Edits to a nanobody directed against a DUF2383 domain-containing protein

The target was a DUF2383 domain-containing protein from Bacteroidota, or possibly one domain of it.

Target sequence: MKYTKEVSEKLNDLLTKNYDAEAGYKLAKDKVNSSRIKDFFTDQAQERYNFGHELKEEIRNYGESPDKGTSLKGDAHRTWMKFKSAFSTNNEEAILEEAIRGEKTALEEYNSIISETALPPSTKNMLTSHRNTILNSLSRVTAMEEIA

Starting nanobody, numbered sequentially along the chain: EVQLVESGGGVVQPGGSLRLSCAASGFTLSDYVSYWYRQAAGIERELIAYISKDGSTLYVDSVKGRFTISRDNSENTMYLQMNSLRAEDTGLYYCARDLTPEEERQRRRGRGFHWGQGTLVTVSS

Predicted structure:
Amino acid sequence: MKYTKEVSEKLNDLLTKNYDAEAGYKLAKDKVNSSRIKDFFTDQAQERYNFGHELKEEIRNYGESPDKGTSLKGDAHRTWMKFKSAFSTNNEEAILEEAIRGEKTALEEYNSIISETALPPSTKNMLTSHRNTILNSLSRVTAMEEIA
Amino acid sequence: EVQLVESGGGVVQPGGSLRLSCAASGFTLSDYVSYWYRQAAGIERELIAYISKDGSTLYVDSVKGRFTISRDNSENTMYLQMNSLRAEDTGLYYCARDLTPEEERQRRRGRGFHWGQGTLVTVSS
């Protein structure tokens, strides 16, 4: 019971951050003109939504409640993608730089939980898969900024 | 002055090995997440490997099992051991570290990273 609650709290932290990332990417896609960048942001929003769904189901499998995931539907501004000034300028370079920053932060957060937490194998595999996807996303967004 | 200096590039035949070095000065390398990127001619820079502050490593699929990133904190140097090299590994190899929030606010060059100058790896028969 205590162990499952401790793990679930860490998964809830990731859940909140993934839904913040989803919301950020959804906002960002509407602020860029390049169809290539728009498609990338659409894909990332979907990936982060899928991560949130997987985290929620894992928390429920522990017999715990996904506490923070339910608040994401009404929340517009989160730390991960708080770059209101970048959106106001409609500056694609600034928006891509904020995405790079967000992906770096996400990698660090996943690494911390994977390395510091005694996780069941199924949970560790899921988080490792999320982390690998985020690494690929960082590579792709860096490449897009190089063109811009 | 923050500097990253890559070395160890050269010409090697397919199947060969090289070890790249990234010597850091002006900061402690283990305080930062660090990266290896590469860039082939006419192509965008590609992330290939990552080492976290605690030493955890990640690799993109194209180099998994062939490349190993490591760090020697006593030498303040990061390494990339490249084995089983292929023609598609040809390119300019850069090391990079994250910017601090303060550096990011003050700097536009590097696009979110401190970059080294690069070292050229050519894999040719």
């Amino acid at each position: 019971m205590k162990y499952t609650k401790e793990v679930s709290e860490k998964l809830n932290d990731l859940l909140t951050k993934n839904y913040d990332a989803e919301a950020g990417y959804k906002l960002a896609k509407d602020k860029v003109n390049s169809s290539r960048i728009k498609d990338f942001f659409t894909d990332q929003a979907q990936e982060r939504y899928n991560f949130g769904h997987e985290l929620k189901e894992e928390i429920r499998n522990y017999g715990e409640s996904p506490d923070k995931g339910t608040s994401l539907k009404g929340d517009a501004h989160r730390t991960w993608m708080k770059f209101k000034s970048a959106f106001s300028t409609n500056n694609e370079e600034a928006i891509l730089e904020e995405a790079i920053r967000g992906e770096k932060t996400a990698l660090e957060e996943y690494n911390s939980i994977i390395s510091e937490t005694a996780l069941p194998p199924s949970t560790k595999n899921m988080l490792t898969s999320h982390r690998n996807t985020i690494l690929n996303s960082l590579s792709r967004v860096t490449a897009m900024e190089e063109i811009a | 002055e923050v500097q990253l200096v890559e070395s160890g590039g050269g010409v090697v035949q397919p199947g060969g090995s090289l070890r790249l070095s990234c010597a850091a000065s002006g900061f402690t390398l283990s305080d930062y997440v660090s990266y290896w990127y590469r860039q082939a001619a006419g192509i965008e820079r590609e992330l290939i490997a990552y080492i976290s502050k605690d030493g955890s490593t990640l690799y993109v699929d194209s180099v998994k099992g062939r490349f190993t990133i490591s760090r020697d904190n006593s030498e303040n140097t990061m390494y990339l051991q490249m084995n089983s090299l292929r023609a598609e590994d040809t390119g300019l190899y850069y090391c990079a570290r994250d910017l601090t929030p303060e550096e990011e606010r003050q700097r536009r060059r590097g696009r979110g990273f401190h970059w080294g100058q690069g070292t050229l790896v050519t894999v040719s028969s």

All structures and binding outcomes came from computed predictions, not from measurement.

1. The first candidate carried Phe113Leu in the binder's CDR3, where the phenyl ring had rested against target Lys104. Predicted binding was weaker than for the starting design, and the edit was dropped. The variant could not be placed reliably on the target, so its contacts were unknown. A flat ring may have covered the aliphatic stem of the lysine better than the smaller, branched leucine could.

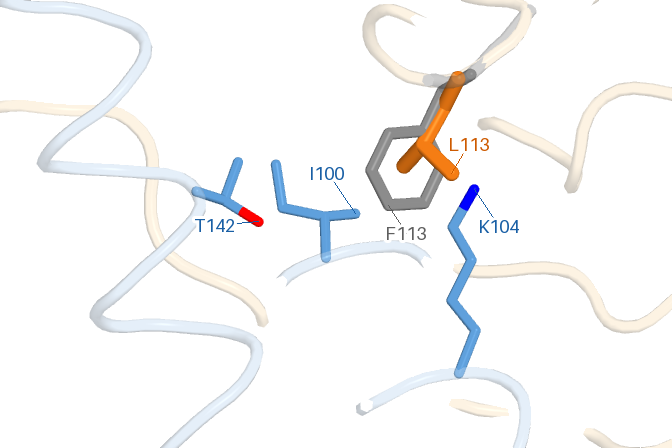
Phe113Leu, with the variant overlaid on the earlier design's pose, showing the old side chain in gray, the new one in orange and target Ile100, Lys104 and Thr142 in blue. These views use one predicted model apiece and draw its polar contacts as dashes; the text counts only contacts that most of the models share.

2. Asp98Gly removed a CDR3 carboxylate that had formed a salt bridge with target Lys104 while lying near the like-charged target Glu108. The edit was computed to be unfavorable, and Asp98 stayed. No dependable model of the complex emerged. The salt bridge was probably worth more than any relief from repulsion, although glycine may also have loosened the loop.

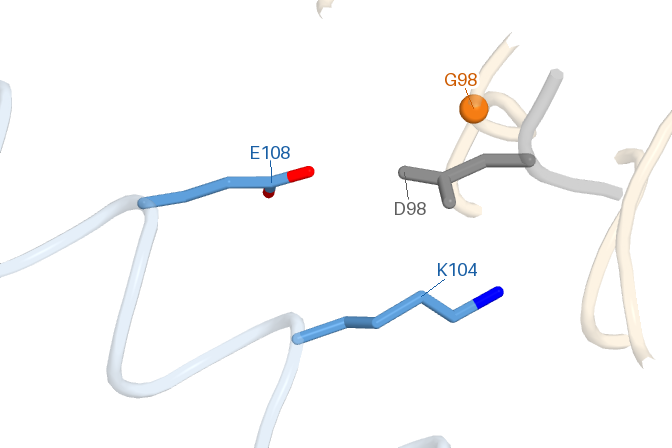
Asp98Gly beside target Lys104 and Glu108.

3. Arg111Tyr replaced a CDR3 arginine that had been paired ionically with target Glu93. The change was predicted to be neutral, and the starting design was retained. The tyrosine lay against target Glu145 instead. Either this packing made up for the salt bridge, or neither interaction contributed much.

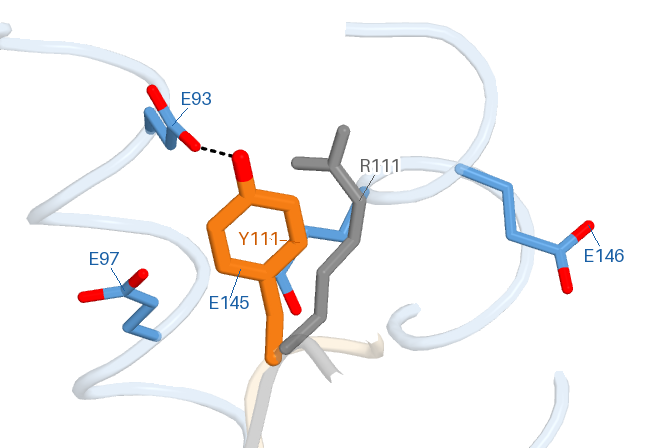
Arg111Tyr with target Glu93, Glu97, Glu145 and Glu146.

4. In CDR2, Tyr50Phe took the hydroxyl from a residue that had contacted target Leu107, Asn111 and Leu135 and hydrogen-bonded to the asparagine. Predicted affinity was lower, so the tyrosine was kept. The variant's binding mode was uncertain. Because the ring was preserved, the result pointed to the hydroxyl, which suited a polar amide at the edge of a leucine patch.

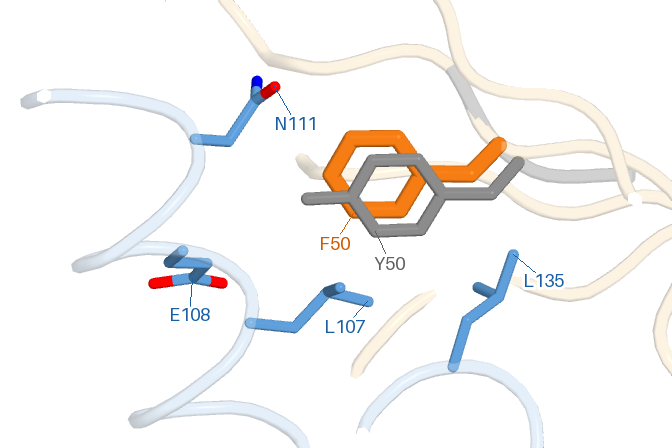
Tyr50Phe with target Leu107, Glu108, Asn111 and Leu135.

5. Gly112Leu added a side chain at a CDR3 position that had engaged the target only through a backbone hydrogen bond to Lys104. The edit was predicted to be advantageous, and this candidate became the best design so far. Leucine preserved the backbone bond and settled against target Glu97, Ile100 and Arg101. It probably buried helix surface that glycine had left uncovered, made up of the isoleucine and the nonpolar stems of its charged neighbors.

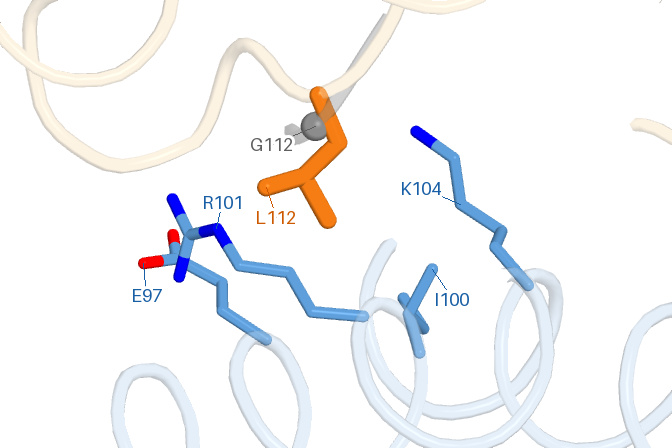
Gly112Leu with target Glu97, Ile100, Arg101 and Lys104.

6. Leu58Asn in CDR2 was combined with the reversion Leu112Gly. Binder Leu58 had lain against target Arg131 and Leu135, and binder Leu112 against target Glu97, Ile100 and Arg101. Predicted binding was much weaker than for the best design so far, and both leucines were kept. The complex could not be modelled with confidence. The reversion presumably surrendered the preceding gain, and a polar asparagine beside target Leu135 may have added to the cost, but Leu58Asn was not compared separately.

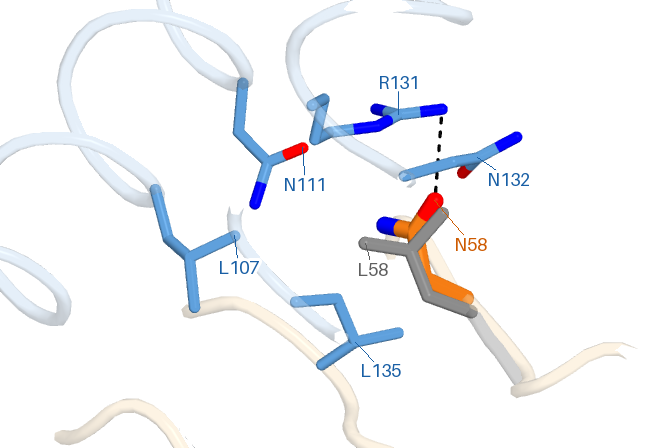
Leu58Asn with target Leu107, Asn111, Arg131, Asn132 and Leu135.

7. Ser52Gln lengthened a CDR2 side chain that had only grazed target Asn111. It was predicted to be deleterious and was discarded. No reliable placement was available to explain the result. The longer glutamine may simply have been hard to accommodate where serine had fitted.

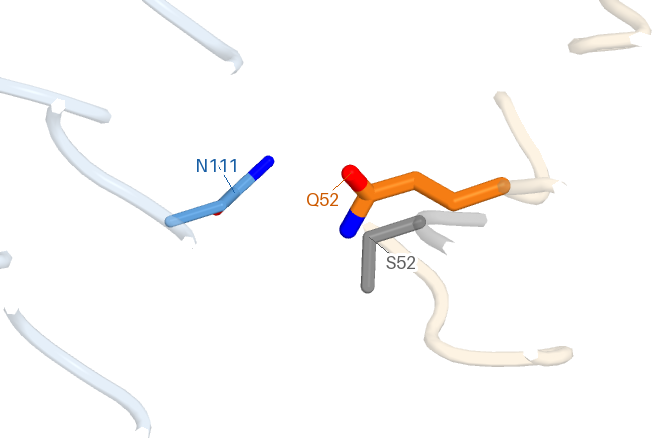
Ser52Gln beside target Asn111.

8. The next candidate paired Leu58Ile with Phe113Tyr. In the best design so far, the leucine had contacted target Arg131 and Leu135, and the phenylalanine target Ile100 and Lys104. Predicted affinity was higher, and both edits were carried forward with Leu112. Binder Ile58 kept the same partners, while Tyr113 lay against target Lys104 and Thr142 and hydrogen-bonded to the threonine. Binder Gly110 also gained a backbone hydrogen bond to target Glu93. Adding a polar anchor without giving up the ring was a plausible source of the gain, although neither edit was tested alone.

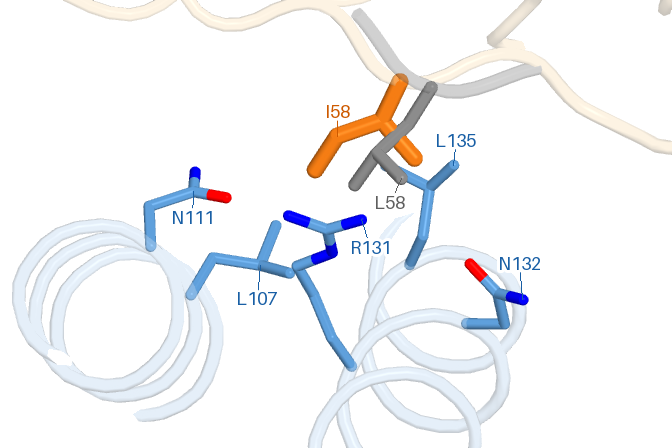
Leu58Ile with target Leu107, Asn111, Arg131, Asn132 and Leu135.

9. Tyr50Phe was tried again in this background, where the tyrosine had touched target Leu107 and Leu135 and hydrogen-bonded to target Asn111. The substitution was computed to be unfavorable and was not adopted. Phenylalanine retained only the contact with target Leu107, and the hydrogen bond between binder Tyr113 and target Thr142 also disappeared. Together with candidate 4, this suggested that the hydroxyl at position 50 mattered, perhaps partly by holding the whole binder in register.

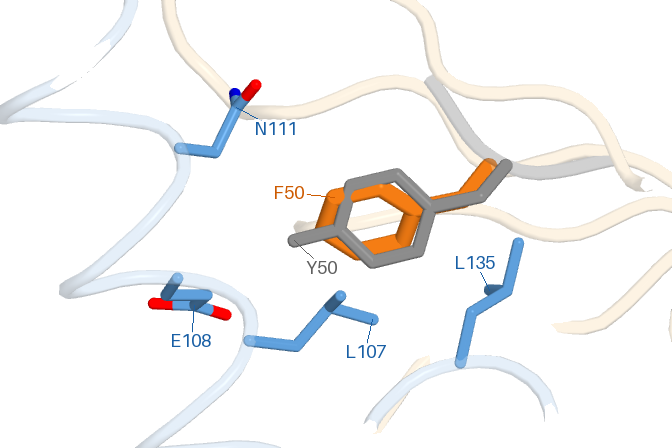
Tyr50Phe shown among target Leu107, Glu108, Asn111 and Leu135.

10. Tyr35Asp put a short acidic side chain in CDR1, in place of a ring that by then had only marginal contact with target Lys104 and Leu138. The edit was predicted to be severely damaging, and Tyr35 was retained. The variant had no well-defined position on the target, and the tyrosine's light contacts did not account for so large an effect. Burying a charge near target Leu138 may have been costly, or the ring may have supported the binder's own structure.

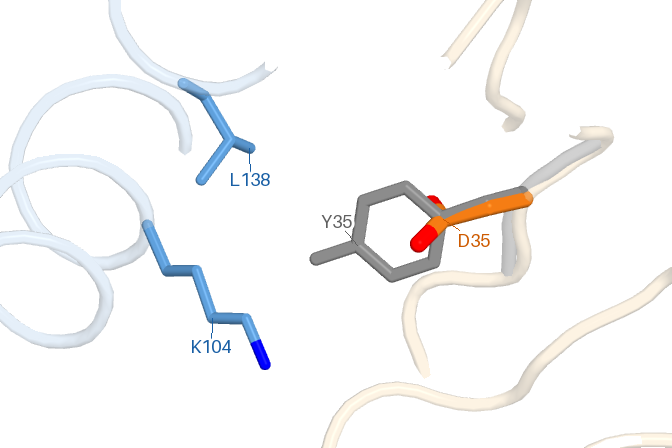
Tyr35Asp, with the variant overlaid on the earlier design's pose, near target Lys104 and Leu138.

11. Tyr35Arg was introduced together with Tyr113Leu. Binder Tyr35 had brushed target Lys104 and Leu138, while Tyr113 had rested on target Lys104 and hydrogen-bonded to target Thr142. Predicted affinity was far lower, and neither edit was kept. New contacts could not be assigned reliably, nor could the effects be separated. The result nevertheless agreed with candidates 1 and 10, which had each removed an aromatic ring from one of these positions.

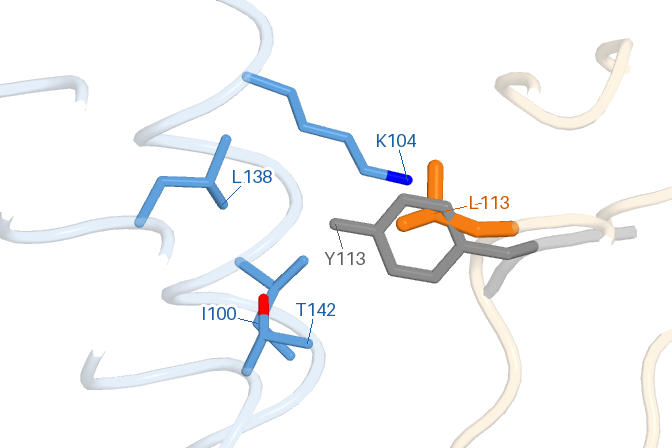
Tyr113Leu with target Ile100, Lys104, Leu138 and Thr142.

12. Arg109Tyr exchanged a CDR3 arginine that had leaned against target Glu93. It was predicted to be tolerated, with no clear gain, so the best design so far was unchanged. The tyrosine made no persistent contact with the target, which suggested that the arginine's contact had been dispensable.

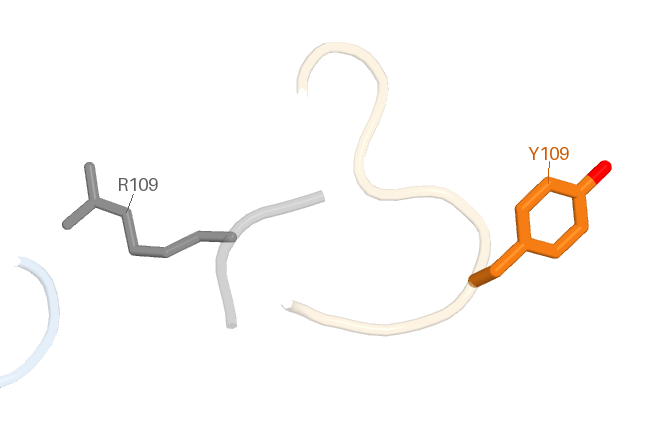
Arg109Tyr, with the old binder overlaid on the new pose and no target residue close enough to be drawn.

13. Lys53Thr in CDR2 was paired with Tyr113Trp. The lysine had made no lasting contact with the target, whereas the tyrosine had spanned target Lys104 and Thr142, hydrogen-bonding to the latter. The combination was computed to be highly unfavorable and was set aside. No trustworthy bound arrangement was obtained. Tryptophan's greater bulk and lack of a hydroxyl may have contributed, as may an effect of threonine on the shape of CDR2.

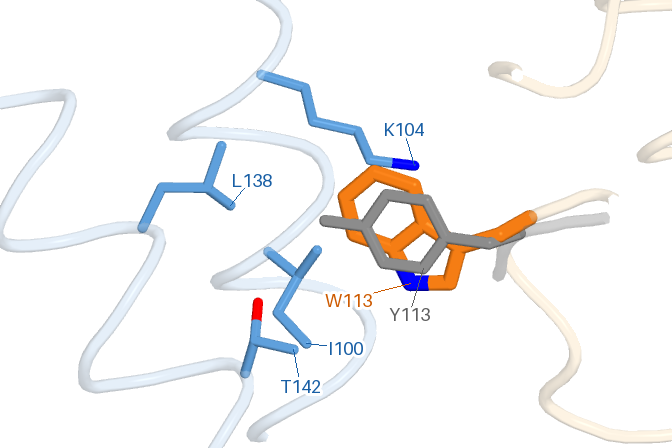
Tyr113Trp with target Ile100, Lys104, Leu138 and Thr142.

14. Tyr113Trp was next combined with Ser52Gly, replacing the same tyrosine at target Lys104 and Thr142 and the serine that had skimmed target Asn111. Predicted binding was weaker, and both edits were dropped. The tryptophan contacted target Ile100, Lys104 and Thr142 but made no hydrogen bond to the threonine, while the glycine stayed just within reach of target Asn111. Binder Ser56 gained a hydrogen bond to that asparagine. However, binder Arg45 lost its salt bridge to target Glu146, and binder Gly110 lost a backbone hydrogen bond to target Glu97. These scattered changes suggested a shift in how the binder sat, which either edit could have caused.

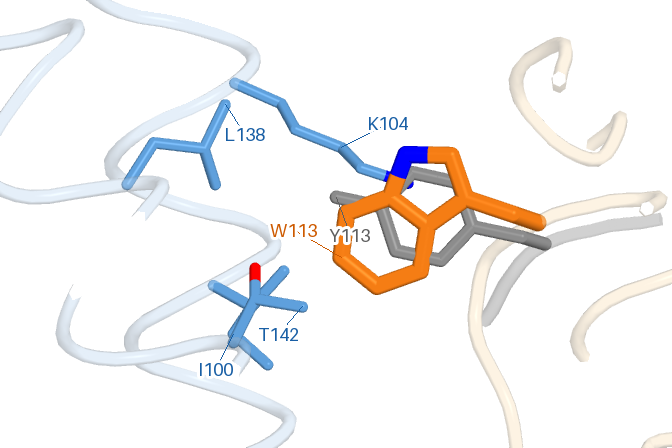
Tyr113Trp shown among target Ile100, Lys104, Leu138 and Thr142.

15. Ser56Thr added a methyl group to a CDR2 residue that had made glancing contact with target Ser115. The edit was predicted to be beneficial and joined the best design so far. The threonine lightly touched target Asn111 and Arg131 instead. Such faint contacts did not clearly explain the gain, though a β-branched side chain may have steadied the loop or filled a little space at the rim.

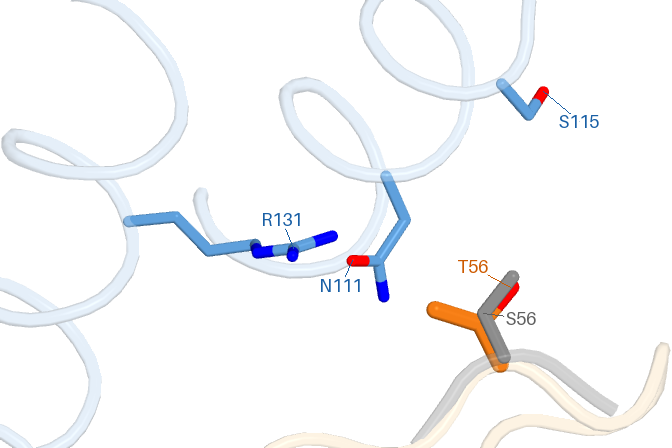
Ser56Thr with target Asn111, Ser115 and Arg131.

16. Arg111Ser and Tyr113Trp were made together in CDR3. Here the arginine had only just reached target Glu97, and the tyrosine had kept its contacts with target Lys104 and Thr142. Predicted affinity was lower, and the pair was not carried forward. The serine had no stable target partner. Tryptophan again met target Ile100, Lys104 and Thr142 without a hydrogen bond, although binder Tyr37 gained one to the threonine. Every candidate containing Trp113 had now fared worse, which suggested a preference for tyrosine, but a second edit was present each time.

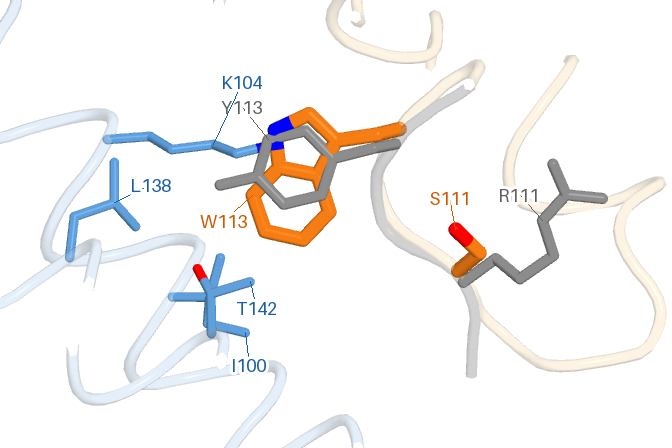
Tyr113Trp and Arg111Ser with target Ile100, Lys104, Leu138 and Thr142.

17. Arg107Gln was combined with Gly110Tyr, both in CDR3. The arginine had formed a salt bridge with target Glu97 while sitting near the like-charged target Arg101, and the glycine had lightly contacted target Glu93, Glu97 and Glu145. The pair was predicted to be damaging and was discarded. Neither new residue engaged the target consistently. Loss of the salt bridge, loss of the backbone freedom of glycine, or both could have been responsible.

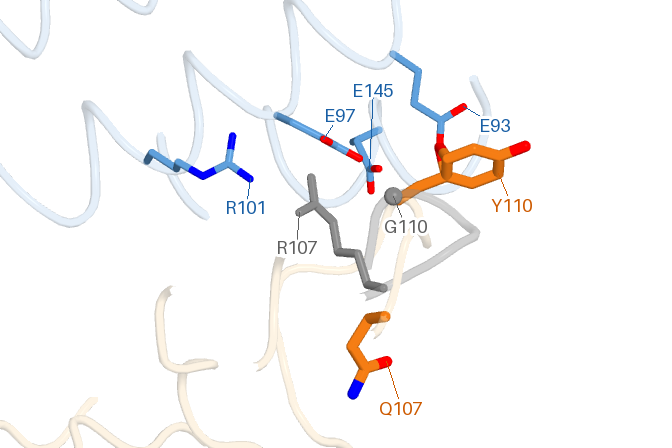
Gly110Tyr and Arg107Gln with target Glu93, Glu97, Arg101 and Glu145.

The best design overall was candidate 15, which carried Ser56Thr, Leu58Ile, Gly112Leu and Phe113Tyr. Its predicted binding was much stronger than that of the starting design, and its interface was modelled with confidence.

Final sequence: EVQLVESGGGVVQPGGSLRLSCAASGFTLSDYVSYWYRQAAGIERELIAYISKDGTTIYVDSVKGRFTISRDNSENTMYLQMNSLRAEDTGLYYCARDLTPEEERQRRRGRLYHWGQGTLVTVSS

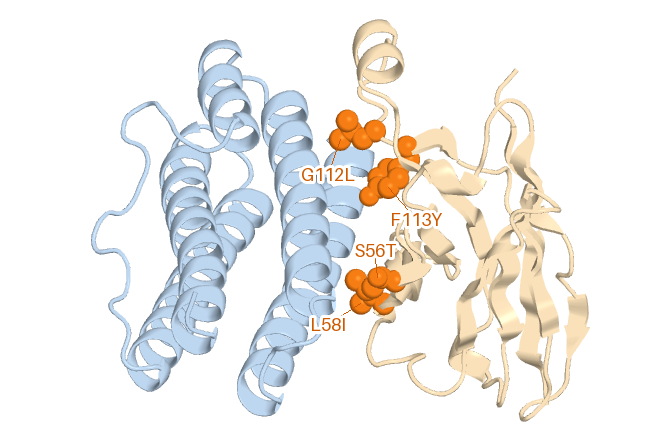
The whole final complex, with the target in pale blue, the binder in pale orange and the side chains that differ from the start as orange spheres.

On this helical target, the predictions favored nonpolar packing secured by well-placed polar groups. In CDR3, they favored an acid at binder position 98 to pair with target Lys104, and leucine at 112 to cover the surface around target Ile100. Position 113 did best with a six-membered aromatic ring, and tyrosine there also hydrogen-bonded to target Thr142. In CDR2, the preferred arrangement was tyrosine at 50, linking target Leu107 and Leu135 with Asn111, and an aliphatic residue at 58 against target Arg131 and Leu135. Binder Thr56, Ser52 and, in CDR1, Tyr35 were preferred to the alternatives tried despite their light contacts.

The framework also formed part of the modelled interface, although it was never edited. Binder Tyr37 rested on target Thr142, and binder Leu47 on target Leu135, Leu138 and Ser139. Salt bridges joined framework Glu44 and Arg45 to target Arg36 and Glu146, and CDR3 Glu104 and Arg107 to target Arg101 and Glu97, respectively.

Binder positions 109 and 111 each accepted tyrosine with little predicted change. The predictions disfavored removing the hydroxyl at 50, the carboxylate at 98 or the ring at 113, lengthening 52 to glutamine and, especially, replacing the ring at 35 with a charged side chain. Asparagine at 58, tryptophan at 113 and the replacement of Arg107 and Gly110 also appeared unfavorable, though only on the evidence of paired edits.